The target is a DUF4489 domain-containing protein from Clostridia.

Target sequence: MAVRKICVQEITTLNRTETFTVTCTTPSFTPIGLGSPSEANAVLYNAAFTVSPVPTISFSYDVQFKYAFLQNGGTFEEFCDVLSNSGALTFNTGVTSCDCQDAFSITSSIAIDPAAITTTQDPNTVSGPVTVSFTLNNLCAQTIICVEDTICP

Starting binder sequence: PDPAEELEQLFQDVLDLYQEGAVTDEDVWEFVAEQKEIVKGDPDLMRLWRRLYRDLHRAMVRFRLENGQ

Backbone model:
Amino acid sequence: MAVRKICVQEITTLNRTETFTVTCTTPSFTPIGLGSPSEANAVLYNAAFTVSPVPTISFSYDVQFKYAFLQNGGTFEEFCDVLSNSGALTFNTGVTSCDCQDAFSITSSIAIDPAAITTTQDPNTVSGPVTVSFTLNNLCAQTIICVEDTICP
Amino acid sequence: PDPAEELEQLFQDVLDLYQEGAVTDEDVWEFVAEQKEIVKGDPDLMRLWRRLYRDLHRAMVRFRLENGQ
């Protein structure tokens, strides 16, 4: 009778949420406040995950602010865009790619709260907090657990 | 047909109607919001929508200023 070992890795899910400030310098007009409605829009794209050297998700995002300015005695609105930005977030948990990762998936979202958007003058900016959220499903824990398999006669 | 080309054409059509006086500002904003809901699941189309929304708004403002409104 041969004794053999069976080695397995746990399937795990990683979650990460991060908030950071995005600032747009308005090129032509002095902002006096937030435009209405839909004062900011954000799009997250190109999310990709790498396990080495450190488990990291990389991503790109665009932010569009709508702000108000004064001209010719009236209030007008204009957009300030911060495009093609890159970000990276690391995970403090040992994981690796699995040979059985056919079901691996990334769920992502991006949000910006219009109520938290501010404007400044000198320099002319519109800025606000942006929150990104990621869920990485069906990763393998880096730890391998091995147990002896006892064959019964 | 290509969904990106269709979206571009729809935004151009709405601008044309606006400049002809056939639709109101509210009609345009309702259209923009409707298109956002249709494309929100596709990041490439959402990036296009964001650009088209900005360009449409700028064109509407320019039209109103040039025509004394």

All structures, and every verdict on whether an edit helped binding, were computed rather than measured.

The first candidate, Arg50Lys in the binder's third helix, was predicted to weaken binding. Arg50 had formed salt bridges with the target's Asp62 and Asp81, rested against Gln64 and Leu83, and made a backbone hydrogen bond to Gln64. With lysine, the binder could not be placed reliably on the target. Lysine keeps the charge but is shorter and lacks arginine's broad guanidinium group, so positive charge alone was apparently not enough here. The starting design remained the parent sequence, the one on which the next edit was made.

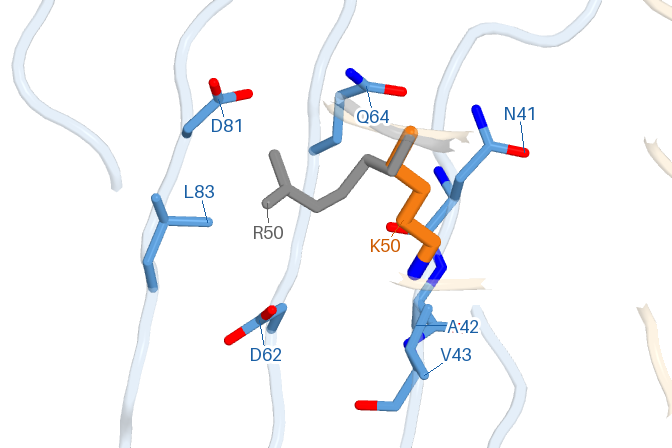
Arg50Lys laid onto the parent's pose near target Asp62, Gln64 and Asp81, with the old side chain in gray, the new one in orange and target residues in blue. In every panel, a dashed line is a polar contact in that particular model; the description keeps to bonds found in a majority of the models.

Arg54Val, one turn along the same helix, was predicted to be neutral. The arginine had lain against the target's Phe79 and paired with Asp81. Valine gave up the salt bridge, kept Phe79 and also touched the target's Gln64, and the binder shifted. Binder Arg58 picked up target Asp81, while binder Arg64 and Leu65 reached target Phe76 and Gln71, respectively. Meanwhile, binder Lys36 and Trp49 lost target Asn41, and binder Met46 lost target Val43. These gains and losses may have roughly cancelled, and the edit was not kept.

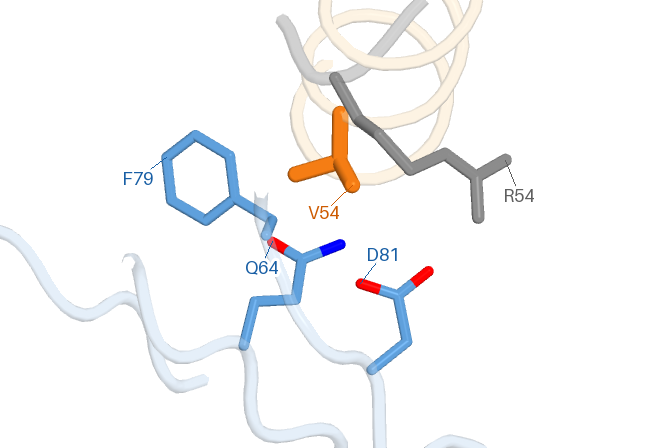
Arg54Val with the target's Gln64, Phe79 and Asp81.

In the second helix, Lys36Gln was expected to reduce affinity. Lys36 had donated a hydrogen bond to the target's Asn41, and the variant gave no trustworthy model of the complex. Glutamine can also form hydrogen bonds, so the lysine's longer reach or its charge may have been what mattered.

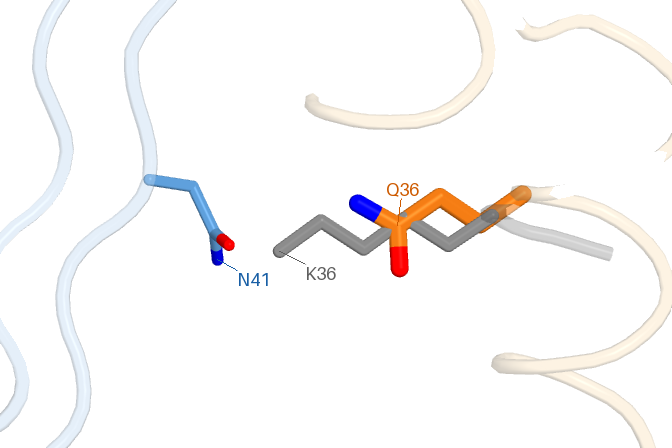
Lys36Gln beside the target's Asn41.

Back in the third helix, Tyr53Leu was predicted to be deleterious. The tyrosine had sat against Phe79, on one of the target's strands, and with leucine the binding arrangement became uncertain. Leucine is hydrophobic, but it plausibly could not replace the broad contact between two aromatic rings.

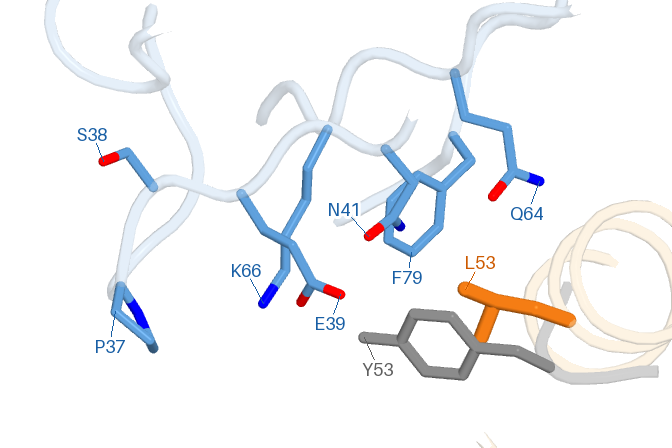
Tyr53Leu among target residues including Glu39, Lys66 and Phe79.

The His57Arg candidate was expected to be a weaker binder. His57, also in the third helix, had nestled among the target's Lys66, Glu77 and Phe79. No dependable pose emerged for arginine. It might seem a good partner for that glutamate, but it is longer than histidine and would bring a positive charge close to the target's lysine, either of which could have counted against it.

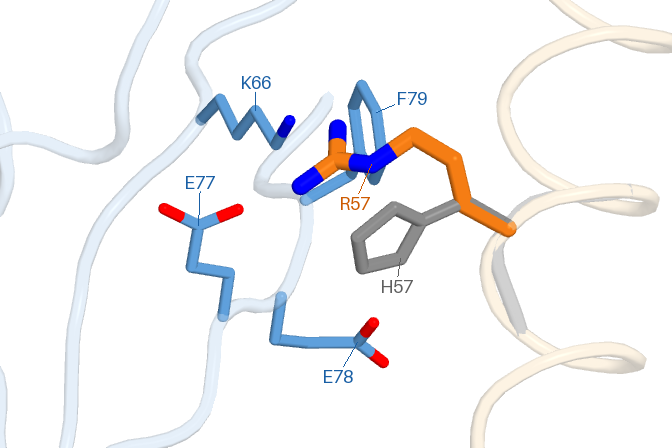
His57Arg overlaid on the parent's pose, with target Lys66, Glu77, Glu78 and Phe79.

Tyr53Ile was predicted to weaken binding. Like leucine, isoleucine removed the ring that had met the target's Phe79 and left the binder's placement in doubt. A second aliphatic side chain faring this way suggested that the position needed more than hydrophobicity.

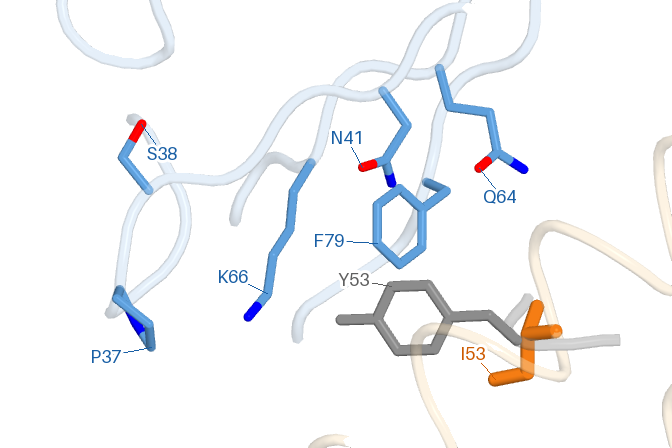
Tyr53Ile near the target's Asn41, Gln64, Lys66 and Phe79.

With Arg47Tyr, the binder was predicted to bind more weakly. Arg47, early in the third helix, had done several jobs: it lay across the target's Val43 and Tyr45, hydrogen-bonded to Tyr45 and formed a salt bridge with Asp62. The variant's model was too uncertain to read contacts from. Tyrosine could in principle supply packing and a hydrogen bond, but it has no positive charge to offer the aspartate.

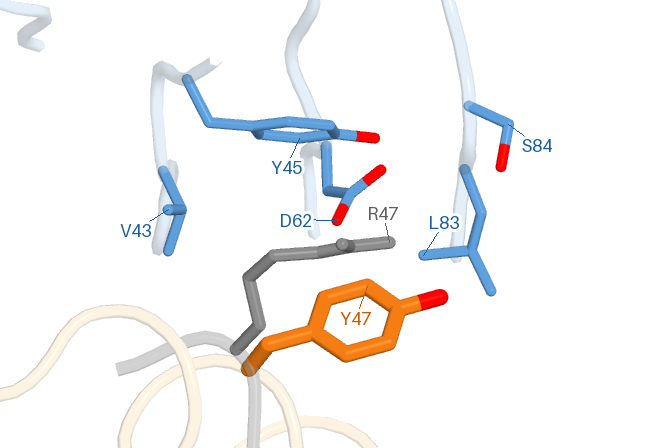
Arg47Tyr with target residues including Val43, Tyr45 and Asp62.

At the far end of that helix, Leu65Asp was predicted to be deleterious. Leucine had made a hydrophobic contact with the target's Phe76, and the aspartate variant found no convincing position on the target. A short, charged side chain is costly to remove from water, which probably made it a poor partner for a phenyl ring.

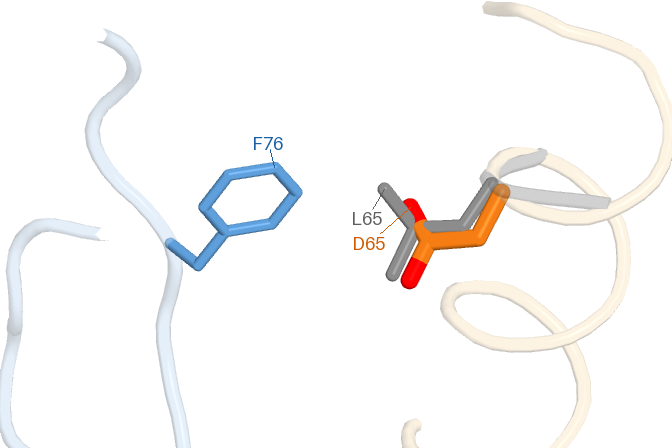
Leu65Asp laid onto the parent's pose next to the target's Phe76.

Tyr53Glu was expected to reduce affinity. It put a flexible acid where the tyrosine ring had leaned on the target's Phe79, and the complex could not be modelled with confidence. All three replacements at this position lacked both the ring and its hydroxyl, so they pointed to a preference for tyrosine without separating those features.

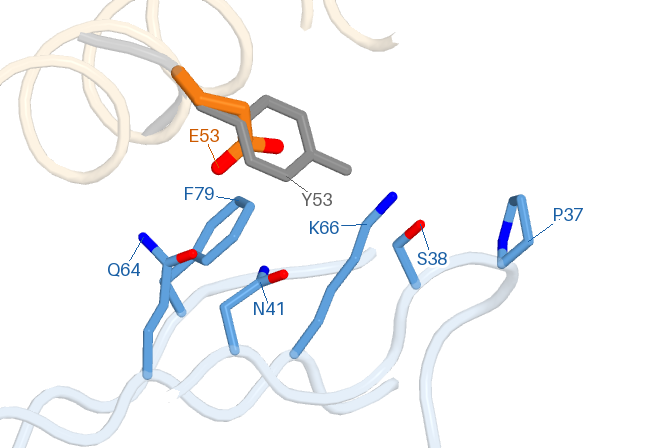
Tyr53Glu superimposed on the parent's pose, near target Gln64, Lys66 and Phe79.

Trp29Asp, in the second helix, was predicted to strengthen binding greatly. Neither the tryptophan nor the aspartate made a lasting contact with the target, so the contacts did not explain the result. Exchanging a bulky aromatic group for a small acid may have acted through the binder's own fold or surface charge, though that is conjecture. This candidate became the parent sequence.

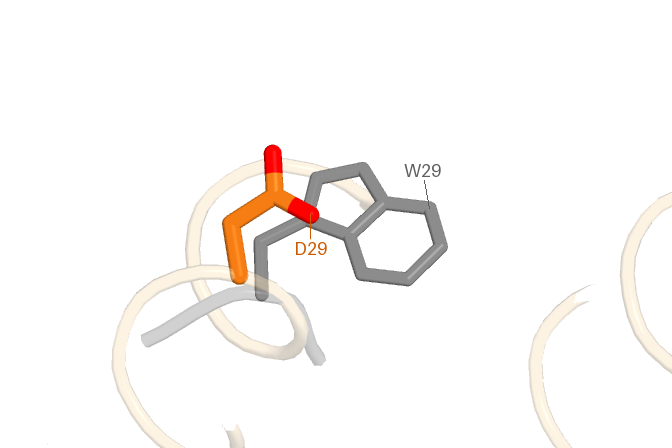
Trp29Asp, with no target residue close enough to be drawn.

On that background, Arg58Asn in the third helix was predicted to be strongly deleterious. Arg58 had formed a salt bridge with the target's Glu78, whereas the shorter, uncharged asparagine only grazed Glu78 and Phe79. Binder Leu65 gained a contact with target Gln71, evidently too little to compensate. The lost charge pair seemed the likeliest cause in this parent sequence.

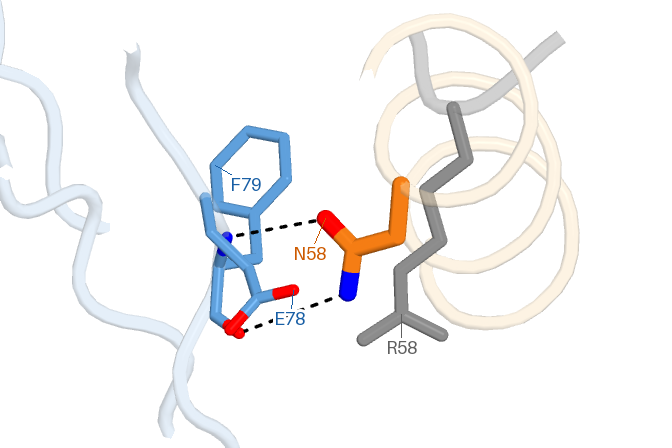
Arg58Asn with the target's Glu78 and Phe79.

The Arg50Met candidate was predicted to bind far more tightly. In the current parent sequence, Arg50 had touched the target's Gln64 and Leu83 and formed a salt bridge with Asp81. Methionine kept the backbone hydrogen bond to Gln64 and settled against two stretches of target strand, Asn41, Ala42 and Val43 on one and Asp62, Val63 and Gln64 on the other.

That broad packing apparently outweighed the lost salt bridge. Despite the acids nearby, this spot seemed to suit a flexible, nonpolar side chain, a reading also consistent with lysine's poor showing. The edit was carried forward, making Trp29Asp + Arg50Met the parent sequence.

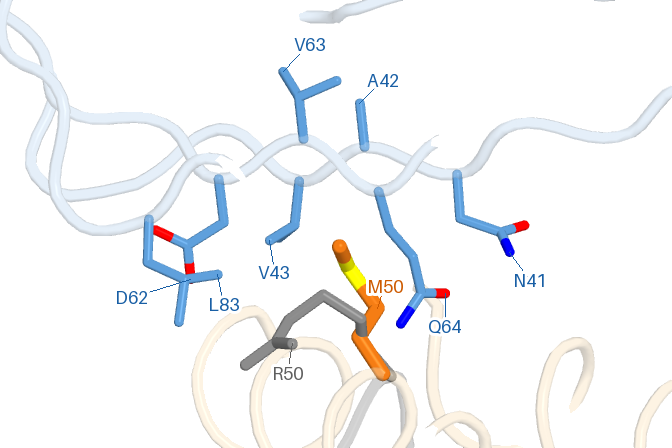
Arg50Met amid the target's Asn41, Ala42, Val43, Asp62, Val63, Gln64 and Leu83.

Met50Asn was expected to give a much weaker binder. Asparagine retained the backbone hydrogen bond and the contact with the target's Gln64, but lost the rest of methionine's packing. Farther along, binder His57 lost a hydrogen bond to the backbone of target Glu77. Since asparagine is also uncharged, methionine's advantage probably came from its length and nonpolar surface, beyond simply removing a charge.

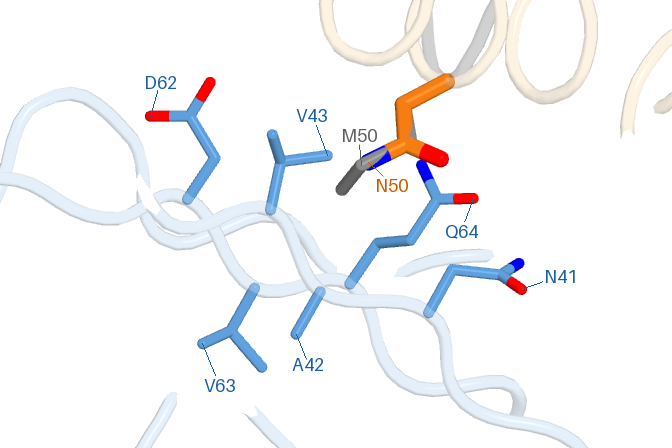
Met50Asn with target residues Asn41 to Val43 and Asp62 to Gln64.

Asp2Thr, in the loop at the binder's N terminus, was predicted to be neutral. Neither residue engaged the target in any sustained way, and removing this charge had no evident effect. The parent sequence stayed as it was.

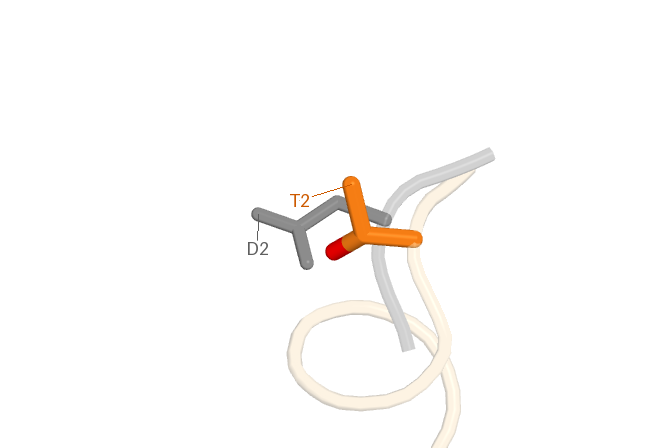
Asp2Thr, with no target residue near enough to appear.

Leu65Val was expected to leave affinity about the same. Valine met the target's Phe76 as leucine had. Set beside the earlier aspartate, this suggested that nonpolar character mattered more than exact size at the end of the third helix. The edit was not adopted.

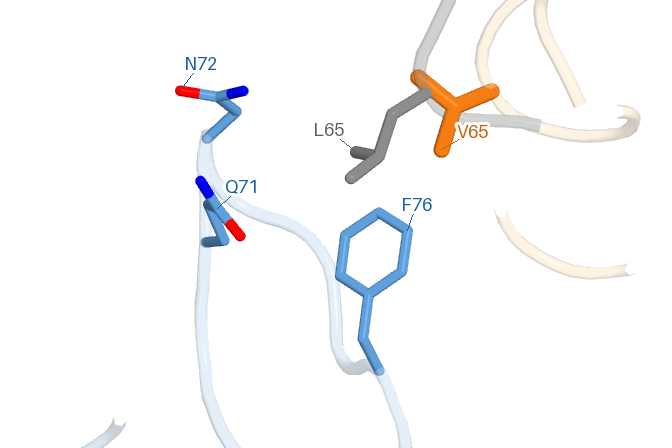
Leu65Val near the target's Gln71, Asn72 and Phe76.

One helical turn back, Val61Ile was predicted to make no real difference to binding. Both side chains rested on the target's Phe76. There appeared to be room for isoleucine's extra carbon but no reward for it, and valine stayed.

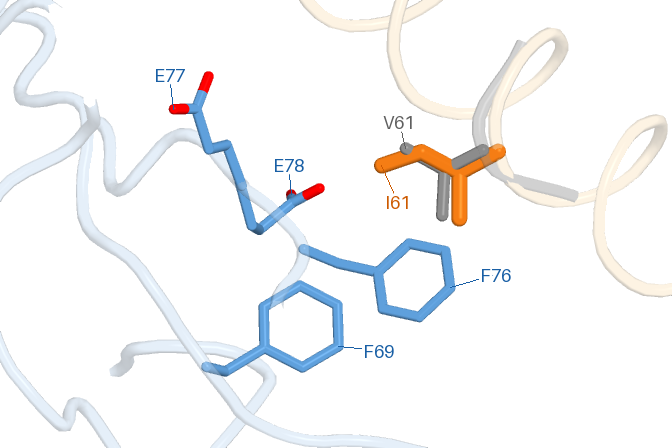
Val61Ile with the target's Phe69, Phe76, Glu77 and Glu78.

The Trp49Tyr candidate was predicted to bind about as tightly as the parent sequence. Tryptophan, in the third helix, had pressed against the target's Asn41. The smaller tyrosine only brushed that residue, while binder Met46 gained a contact with it, perhaps making up the difference. Tryptophan was retained.

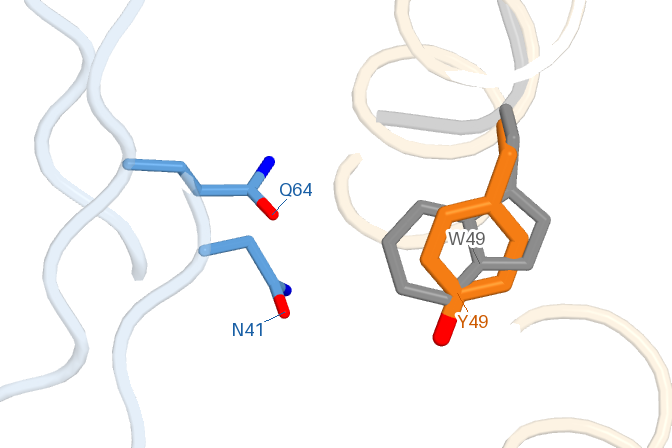
Trp49Tyr beside the target's Asn41 and Gln64.

Leu65Ile was predicted to be neutral and was not carried forward. Isoleucine preserved the contact with the target's Phe76, supporting the idea that several aliphatic shapes could serve there.

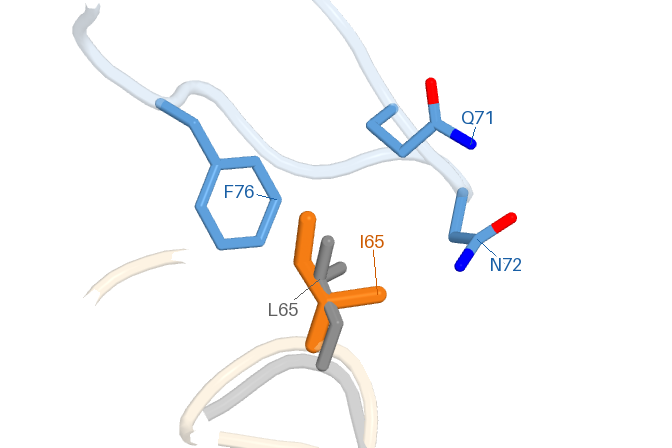
Leu65Ile with the target's Gln71, Asn72 and Phe76.

Arg58Asn, now made on the parent sequence containing Met50, was predicted to be neutral. Arginine had both lain against the target's Glu78 and formed a salt bridge with it, and asparagine again made only glancing contact with Glu78 and Phe79. The same edit had carried a large predicted cost earlier, and the two backgrounds differed only at position 50. Methionine's packing may have made the salt bridge dispensable, a reminder that an edit's effect can depend on the rest of the sequence. Arg58 was kept.

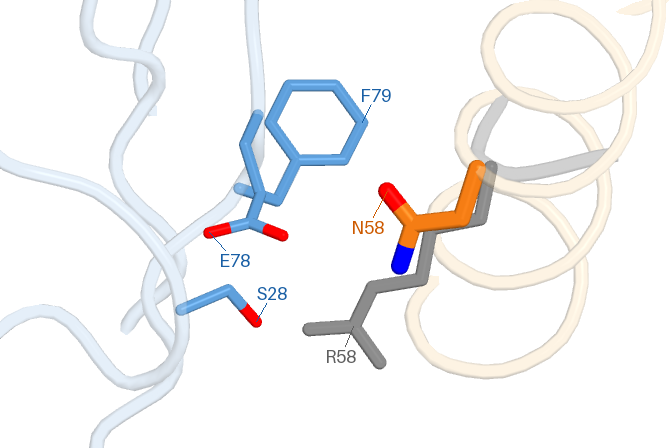
Arg58Asn near the target's Ser28, Glu78 and Phe79.

The best design overall was Trp29Asp + Arg50Met, which had a confidently modelled interface and was expected to be a far stronger binder than the starting design.

Final binder sequence: PDPAEELEQLFQDVLDLYQEGAVTDEDVDEFVAEQKEIVKGDPDLMRLWMRLYRDLHRAMVRFRLENGQ

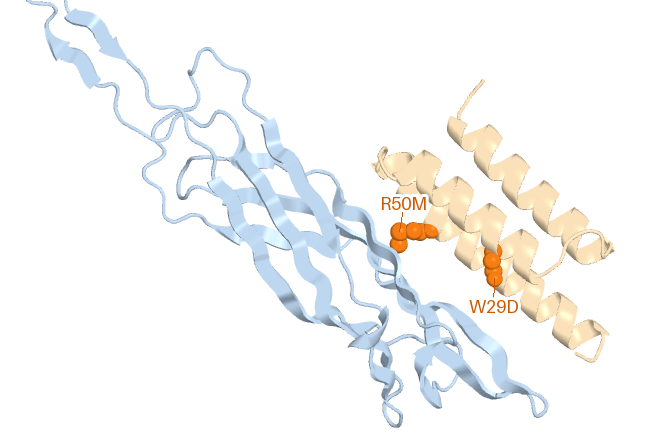
The whole final complex, with the target in pale blue, the binder in pale orange and the side chains changed by Trp29Asp + Arg50Met as orange spheres.

Taken together, the predictions favored a binder that laid its third helix along the target's strands. At binder position 50 they preferred methionine, long and nonpolar, spanning the target's Asn41 to Val43 and Asp62 to Gln64. They favored Tyr53 and His57 as ring-shaped partners for target Phe79, and in the final model these also hydrogen-bonded to target Glu39 and the backbone of Glu77, respectively. Long, basic side chains were preferred at binder Lys36, facing target Asn41, and binder Arg47, facing target Tyr45 and Asp62, although each was compared with only one alternative. Away from the interface, aspartate was much preferred to tryptophan at binder position 29.

The predictions were more permissive around target Phe76, where valine or isoleucine served at binder position 61, and leucine, valine or isoleucine at 65. Binder position 49 accepted tyrosine, and the salt bridge from binder Arg54 could be traded for other contacts, while the one from Arg58 was dispensable only with Met50 in place. The binder edits they argued against were lysine or asparagine at 50, aliphatic or acidic residues at 53, arginine at 57, glutamine at 36, tyrosine at 47 and aspartate at 65.